# Minibinder against a bacterial GYD domain-containing protein, replacement by replacement

Target, a GYD domain-containing protein from Bacteria (possibly one domain of it): MATYVILAKFTDQGIKTVKNTPKRAAQVAEMATGFGCKVTNVYWTLGEYDVVVTLDAPDDQSLCALGMAIGAQGNVHTQTLRAFTKDEIGAIVAKLP

Starting minibinder, 91 residues: SFLSEEEEEEKNAEERAELEAVIEEAKEEVIERIEEMRAEGASKKTIMQASFYRIYNNFEAASDRFDNDDLVDEKFKKFNKDIRGVIEALD

Predicted structure:
């Protein structure tokens, strides 16, 4: 399992039905389990992005497929970040000379 | 609302019955597709991915069509659970 962050912006379609956004997020979390992914946190944010999601995925292909499935409904545009935990970044920096 | 209490209860009952019929039809279609994928040799992982994607698409369609978001959410939680049970029982 690896950690990812999804940054989402509402499309015009997505904002028209924004009252449903908490329930939509819960259903996205259910769909994510079908891809072997686990949504760990969902935050609705001020600023450039509207929603920030943290999740675990077994591999990049599963994460990419989930991201396409989310985007295909036309409610958000997403950008995905591969993230490293504190322990992971510690192991990575231990490789430096 | 311009509706009387009695008229509003009747409208709500009709919407609930309509939603239940839509979900039952969608569930039958998902189960049929599961059986087709199984016959084609698809793994449980592949079947889960395809099935939950299709349930989510049905959720978005239902949310657009029906006004009662709490009822839609409740019914789709059950739909997800039922389909997970079907897939787990495959052998």
């Amino acid at each position: 399992m690896a950690t990812y962050v999804i940054l989402a912006k509402f499309t015009d379609q997505g904002i028209k039905t924004v009252k449903n956004t908490p329930k939509r997020a819960a259903q996205v979390a259910e769909m994510a389990t079908g891809f072997g992914c686990k949504v760990t946190n969902v935050y609705w944010t001020l600023g450039e992005y509207d929603v920030v999601v943290t999740l675990d995925a077994p591999d990049d292909q599963s994460l990419c497929a989930l991201g396409m499935a989310i985007g295909a409904q036309g409610n958000v545009h997403t950008q995905t970040l591969r993230a490293f935990t504190k322990d992971e970044i510690g192991a990575i920096v231990a490789k430096l000379p | 609302s311009f509706l009387s209490e009695e008229e509003e209860e009747e409208k709500n009952a009709e919407e609930r019955a309509e939603l239940e019929a839509v979900i039952e039809e969608a569930k039958e279609e998902v189960i049929e597709r599961i059986e087709e994928m199984r016959a084609e040799g698809a793994s449980k992982k592949t079947i889960m991915q395809a099935s939950f994607y299709r349930i989510y698409n049905n959720f978005e369609a239902a949310s657009d069509r029906f006004d009662n978001d709490d009822l839609v959410d409740e019914k789709f939680k059950k739909f997800n659970k039922d389909i997970r049970g079907v897939i787990e029982a495959l052998d």

Everything here, the structures as well as the binding outcomes, is computed rather than measured, and experiments could disagree.

The binder meets a mostly helical face of the target. Three zones matter. The first is polar and charged: target Asn20, Lys23, Arg24 and Gln27. The second is target Glu30, Met31, Thr33, Gly34 and Phe35, which mixes one acid with greasy and small residues. The third is target Ala69 and Gln73, with Asn75 in a loop nearby.

The binder's second helix does most of the work. Met48, Gln49 and Phe52 lie against target Gly34, and Tyr53 sits on target Ala69. Tyr56 covers target Gln27, Val28, Met31 and Gln73, while Glu60 forms a salt bridge with target Arg24. The third helix adds Asp70 opposite target Lys23, Asn80 beside target Gln27 and Glu30, and Arg84 paired with target Glu30.

In each round, one or more replacements are made in the best design so far, called the parent, and the result is compared with it.

## Round 1: N57W

Binder Asn57, on helix 2, becomes tryptophan. The variant is expected to be a weaker binder, so the parent stays as it is. Asn57 hydrogen-bonds to target Gln73, and the model finds no reliable position for the tryptophan. A likely reason is size: a large aromatic ring replaces a small polar group that already has a partner.

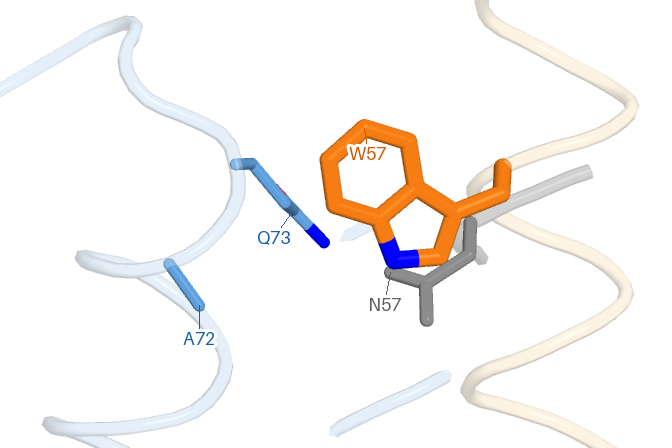
Close-up of N57W with target Ala72 and Gln73; the old side chain is gray, the new one orange and the target's residues blue. Only one of the repeated predictions is pictured each time, with dashes for its possible hydrogen bonds; the discussion ignores those that don't recur across predictions.

## Round 2: F52W

Phe52, also on helix 2, becomes tryptophan. This one comes out far behind in the prediction, and phenylalanine is kept. Phe52 rests against target Gly34, whereas the tryptophan has no dependable placement. Both side chains are aromatic, so the extra bulk is the plainest suspect.

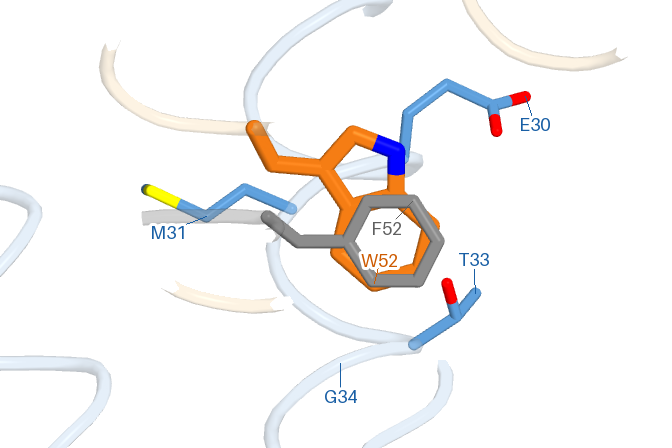
Close-up of F52W with target Glu30, Met31, Thr33 and Gly34.

## Round 3: E60A, D70E, K77R

Three replacements arrive together: Glu60 to alanine on helix 2, and Asp70 to glutamate and Lys77 to arginine on helix 3. The trio is a much poorer predicted binder, and none of it is carried forward. In the parent, Glu60 has a salt bridge with target Arg24 and a hydrogen bond to target Asn75, Asp70 has a salt bridge with target Lys23, and Lys77 only grazes target Gln27. No new side chain is placed with confidence. Alanine cannot replace the charge of Glu60, while the other two changes preserve charge, but the round cannot divide the blame.

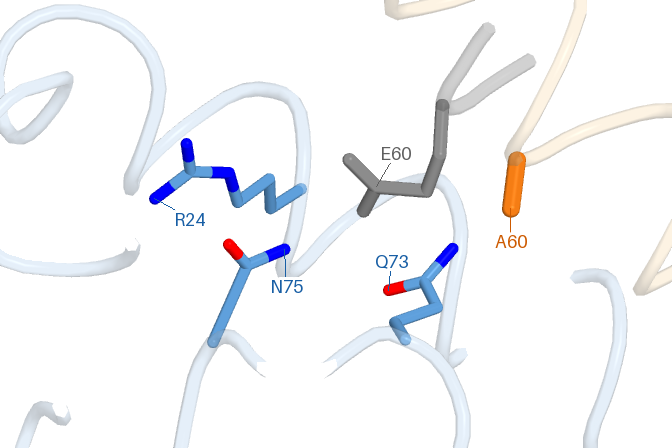
Close-up of E60A with target Arg24, Gln73 and Asn75.

## Round 4: Y56K, E60K, F76M

Here Tyr56 and Glu60 on helix 2 both become lysine, and Phe76 on helix 3 becomes methionine. The prediction puts the variant far behind the parent, which stands. Tyr56 spreads over target Gln27, Val28, Met31 and Gln73, Glu60 pairs with target Arg24, and Phe76 lies at the edge of contact with target Gln27. The replacements have no trustworthy positions. Lysine at 60 would set positive charge near the positive Arg24, a probable contributor, though the three effects can't be separated.

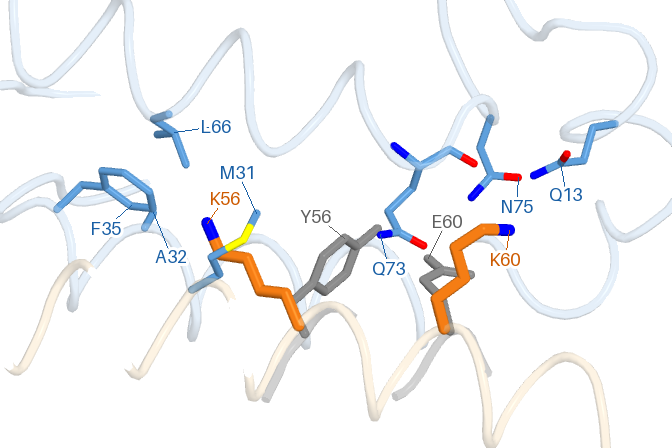
Close-up of Y56K and E60K, laid onto the earlier design's pose, with target residues including Met31, Phe35, Gln73 and Asn75.

## Round 5: M48Q, E60D, D70A

Met48 becomes glutamine, Glu60 becomes aspartate and Asp70 becomes alanine. Together they are expected to give a far weaker binder, and the parent is unchanged. Met48 lies against target Gly34, and the two acids pair with target Arg24 and Lys23. The model can't settle any of the three new side chains. Aspartate keeps the charge at 60 on a shorter side chain, whereas alanine removes it at 70; losing that charge may hurt, but no single change can be held responsible.

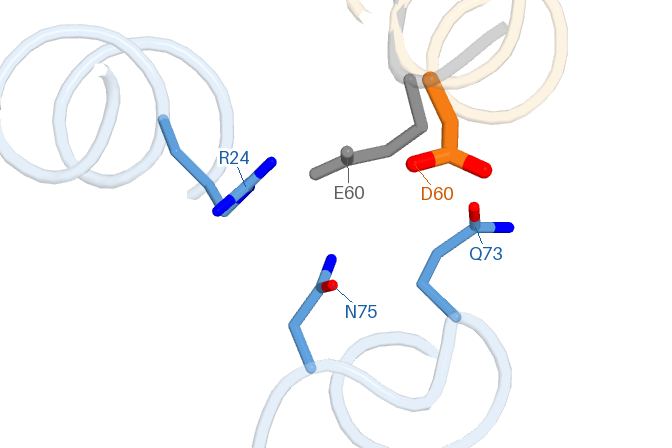
Close-up of E60D, laid onto the earlier design's pose, with target Arg24, Gln73 and Asn75.

## Round 6: D69W, F76N, R84Y

All three replacements are on helix 3: Asp69 to tryptophan, Phe76 to asparagine and Arg84 to tyrosine. The result is a far poorer predicted binder, and all three are dropped. Asp69 sits at the margin of target Asn20 and Lys23, and Phe76 at the margin of target Gln27. Arg84 does more, with a salt bridge to target Glu30 and a hydrogen bond to target Thr33. None of the newcomers has a clear position. Tyrosine lacks arginine's positive charge, which may be part of the loss.

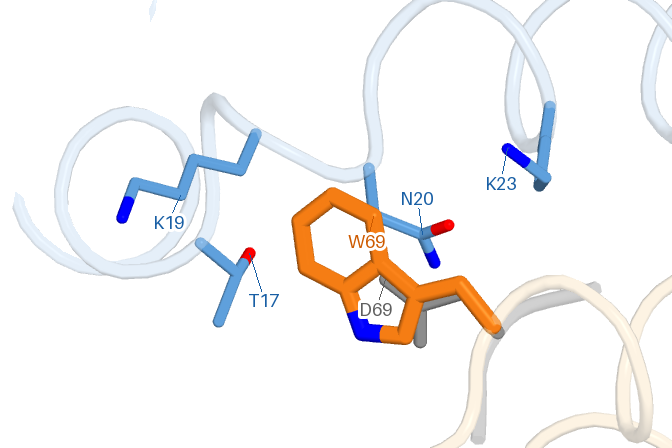
Close-up of D69W, laid onto the earlier design's pose, with target Thr17, Lys19, Asn20 and Lys23.

## Round 7: N80L

Asn80, on helix 3, becomes leucine. It falls far behind the parent in the prediction, so asparagine remains. Asn80 hydrogen-bonds to target Gln27 and touches target Glu30; the leucine is not placed reliably. Leucine's side chain cannot hydrogen-bond, which probably matters between two polar target residues.

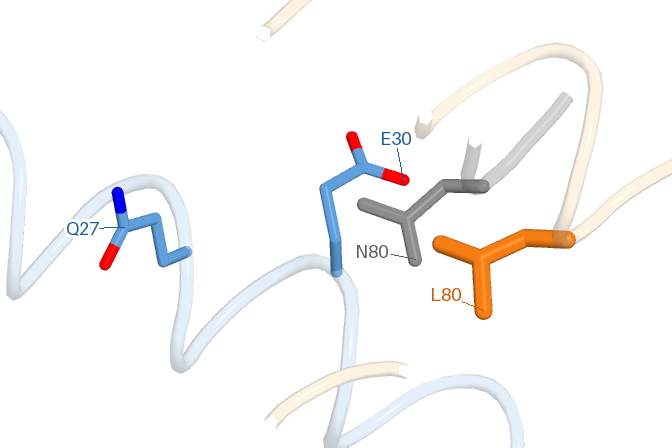
Close-up of N80L with target Gln27 and Glu30.

## Round 8: S63L

Ser63, towards the end of helix 2, becomes leucine. The variant is expected to be a far stronger binder and becomes the new parent, so Leu63 is carried forward. Serine's hydrogen bond to target Asn20 gives way to leucine lying against the same residue. Elsewhere, Phe52 now reaches target Glu30 and Met31, and Asp69 forms a salt bridge with target Lys23. The larger greasy surface of leucine may help, perhaps along with those shifts.

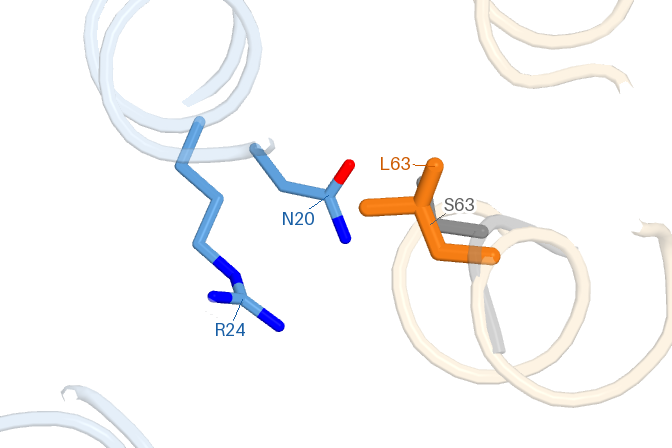
Close-up of S63L with target Asn20 and Arg24.

## Round 9: Y53D

Tyr53, in the middle of helix 2, becomes aspartate. This is a far poorer predicted binder than the Leu63 parent, which stays. Tyr53 now lies across target Met31, Phe35 and Ala69, a distinctly greasy patch, and the aspartate has no secure placement there. A small charged group is probably a bad match for such surroundings.

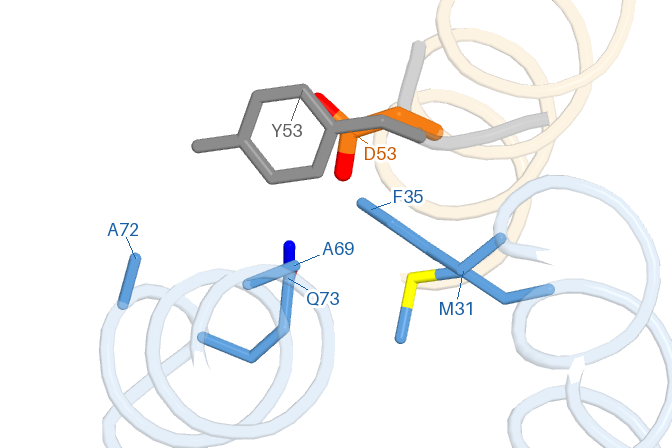
Close-up of Y53D with target Met31, Phe35, Ala69, Ala72 and Gln73.

## Round 10: L63H, N80H, R84S

The new Leu63 becomes histidine, Asn80 becomes histidine and Arg84 becomes serine. As a set they land far behind in the prediction, and the parent keeps all three of its residues. At stake are leucine's contact with target Asn20, asparagine's hydrogen bond to target Gln27, and arginine's salt bridge with target Glu30. No replacement is confidently positioned. Serine can't supply arginine's charge, a plausible factor, but the round doesn't show which change costs most.

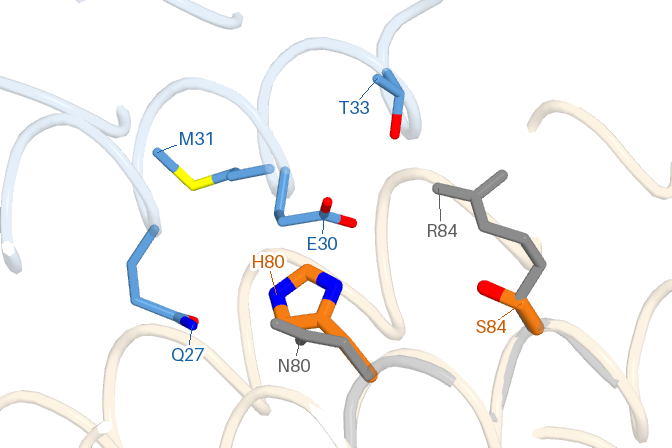
Close-up of N80H and R84S, laid onto the earlier design's pose, with target Gln27, Glu30, Met31 and Thr33.

## Round 11: F59W

Phe59, on helix 2, becomes tryptophan. The model expects a much weaker binder, and phenylalanine stays. Phe59 lies over target Lys23, Arg24 and Gln27, and the model is unsure where the tryptophan goes. As aromatic character is kept, the larger size is the likelier problem.

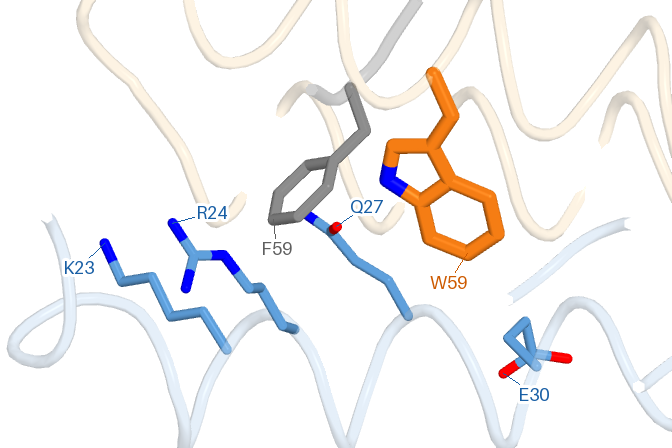
Close-up of F59W with target Lys23, Arg24, Gln27 and Glu30.

## Round 12: Y53L

Tyr53 is replaced again, this time by leucine. The variant trails the parent by a wide margin in the prediction, and tyrosine is retained. Leucine is greasy, yet it only skims target Met31 and Ala69, where tyrosine had firm contact with both and with target Phe35. Phe52 also loses its contacts with target Glu30 and Met31, and Glu60 its contact with target Gln73. Leucine probably covers too little of this patch.

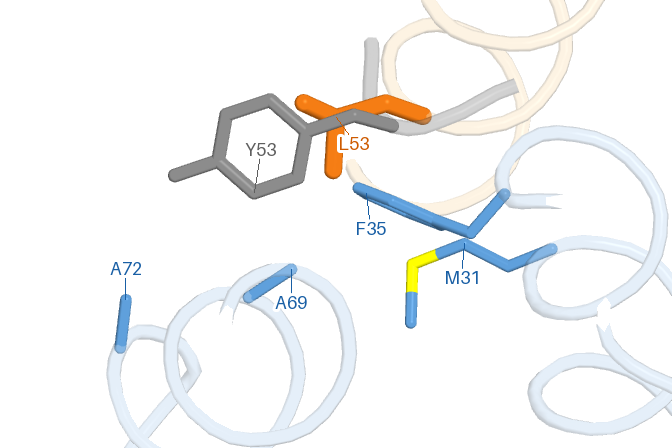
Close-up of Y53L with target Met31, Phe35, Ala69 and Ala72.

## Round 13: D69T

Asp69, at the start of the helix 3 contacts, becomes threonine. Predicted binding is about level with the parent, which therefore stays. Aspartate's salt bridge with target Lys23 is exchanged for simple contact between threonine and the same lysine. The neighbouring Asp70 also faces Lys23, which may be why the lost charge costs so little.

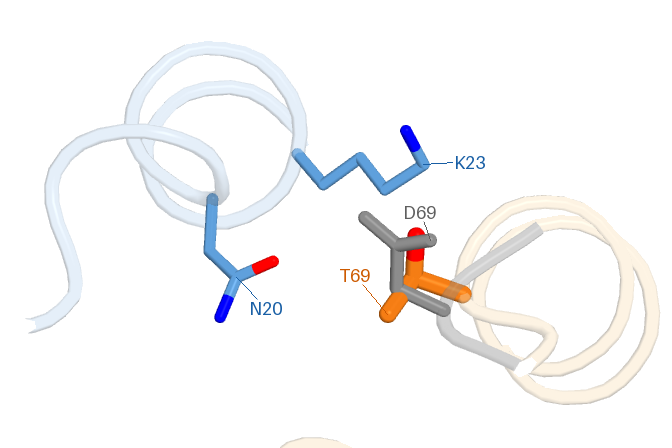
Close-up of D69T with target Asn20 and Lys23.

## Round 14: Q49M, F52A, D69T

Gln49 becomes methionine, Phe52 becomes alanine, and Asp69 becomes threonine as in the previous round. The trio comes out ahead in the prediction and all three are carried forward. Met49 keeps the backbone hydrogen bond to target Gly34 and the contact with target Phe35. Ala52 still touches target Met31 and Gly34, gains Phe35 and gives up Glu30. Since threonine at 69 made no difference alone, the gain more likely involves 49, 52 or both, but nothing here separates them.

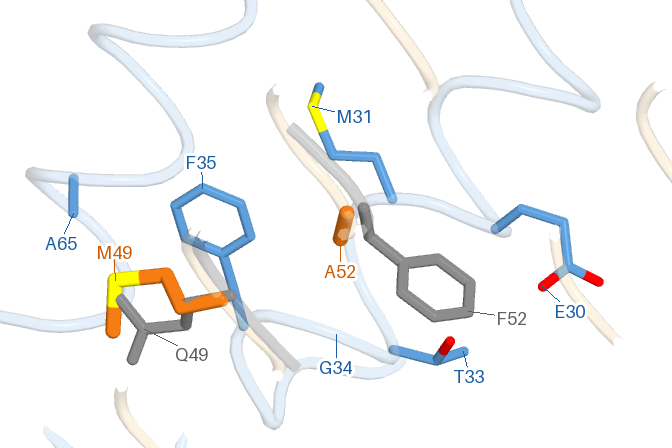
Close-up of Q49M and F52A with target Glu30, Met31, Thr33, Gly34, Phe35 and Ala65.

## Round 15: F76S

Phe76, on helix 3, becomes serine. The variant is a far poorer predicted binder, and the parent is unchanged. Phe76 has only marginal contact with target Gln27, and the serine isn't placed with any certainty. So slight a contact does not account for so large a drop; the cause may lie within the binder, but the contacts can't show it.

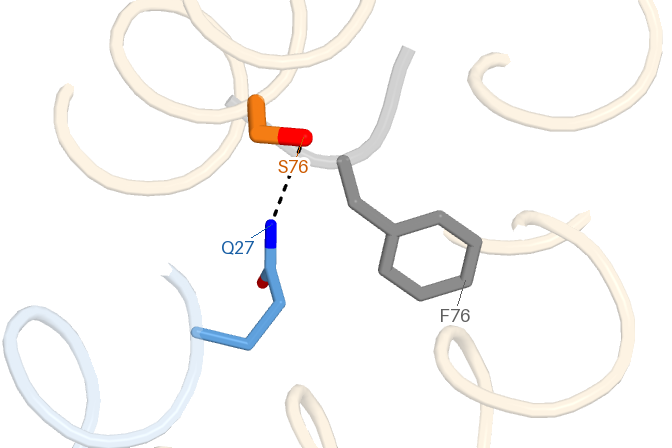
Close-up of F76S with target Gln27.

## Round 16: A17V

Ala17, on helix 1, becomes valine. The prediction hardly separates the two designs, and alanine is kept. Neither residue has a steady contact with the target, which fits the flat result.

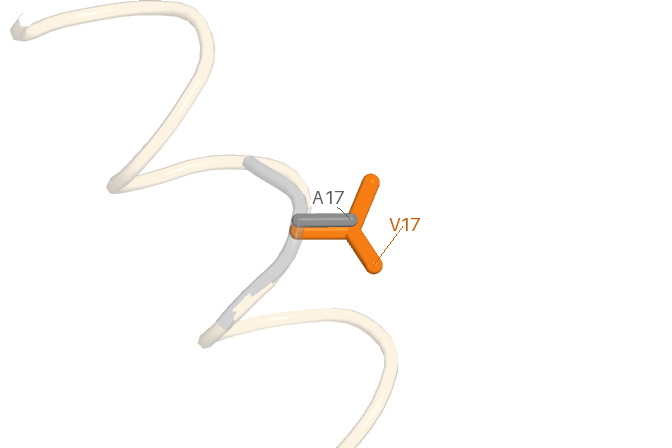
Close-up of A17V, where no target residue is close enough to be drawn.

## Round 17: N80H

Asn80 becomes histidine, now as a lone replacement. It is expected to be a stronger binder, so His80 joins the parent. Histidine keeps the hydrogen bond to target Gln27 and adds contact with target Glu30. Nearby, Asp73 gains a hydrogen bond from its backbone to target Gln27, and Lys77 reaches Glu30. Arg84 trades its hydrogen bond with target Thr33 for plain contact. A larger side chain that stays polar seems to suit this spot.

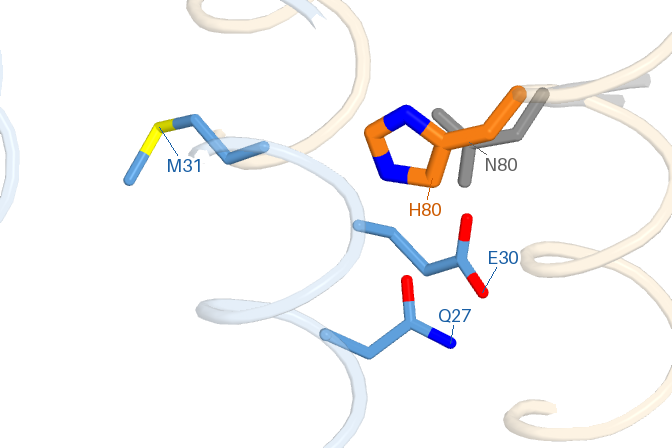
Close-up of N80H with target Gln27, Glu30 and Met31.

## Round 18: Y53Q, E60I, L63N

Three helix 2 residues change: Tyr53 to glutamine, Glu60 to isoleucine and Leu63 to asparagine. The variant is predicted to bind far more weakly, and none is adopted. Gln53 still touches target Met31, Phe35 and Ala69, and Asn63 hydrogen-bonds to target Asn20. Ile60, however, keeps contact with target Arg24 while losing both the salt bridge to it and the hydrogen bond to target Asn75. That lost charge pairing is a reasonable suspect, not an isolated cause.

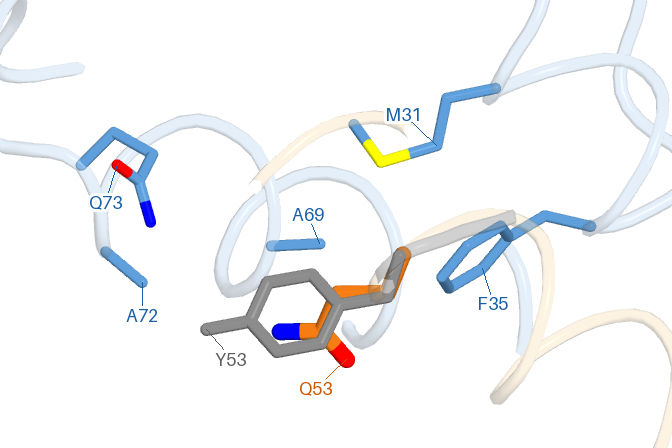
Close-up of Y53Q with target Met31, Phe35, Ala69, Ala72 and Gln73.

## Round 19: N57V

Asn57 becomes valine. Predicted binding stays about where it was, so asparagine remains in the parent. The hydrogen bond to target Gln73 disappears and valine just brushes that residue, while Glu60 gains contact with it. That may offset the loss.

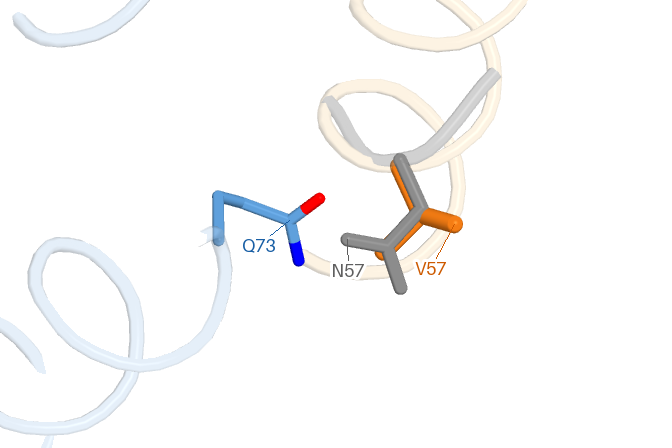
Close-up of N57V with target Gln73.

## The best design overall

The best design is the parent from the round that introduced His80. It differs from the start by S63L, Q49M, F52A, D69T and N80H, and is predicted to bind far more strongly.

Final sequence: SFLSEEEEEEKNAEERAELEAVIEEAKEEVIERIEEMRAEGASKKTIMMASAYRIYNNFEAALDRFDNTDLVDEKFKKFHKDIRGVIEALD

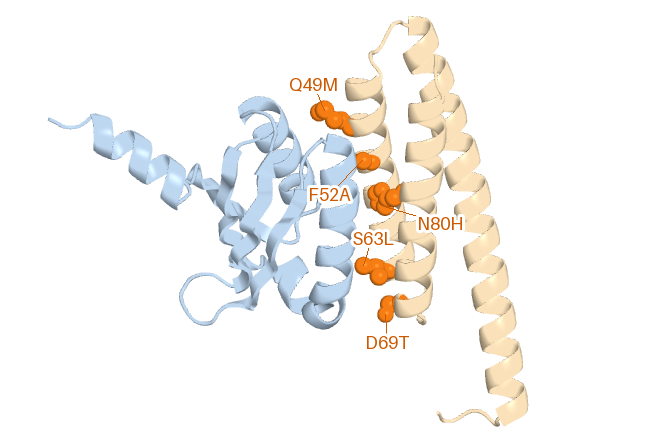
The whole final complex, with the target pale blue, the binder pale orange and the side chains that differ from the start shown as orange spheres.

## What this target wants from a binder

The predictions favor a snug, mostly greasy centre on helix 2. Position 53 should stay tyrosine: aspartate and leucine each lose heavily alone, and glutamine loses in a group. Position 59 favors phenylalanine over tryptophan. At 52, tryptophan is too much, while alanine belongs to a winning group alongside methionine at 49. Leucine at 63 is the clearest single gain; histidine and asparagine there appear only in losing groups.

Around that centre, charge should answer charge. Keep an acid at 60 for target Arg24, an acid at 70 for target Lys23, and arginine at 84 for target Glu30. This advice is softer, because those positions changed only in groups. Position 80 wants a polar side chain that can reach target Gln27 and Glu30: histidine improves on asparagine when tested alone, and leucine fails badly.

Some positions are forgiving. Aspartate and threonine perform alike at 69, as do asparagine and valine at 57, though tryptophan at 57 does not. Position 17 tolerates valine. Phe76 is best left alone despite its slight target contact. Above all, avoid adding bulk where the fit is already close, and avoid removing charges that have a partner on the target.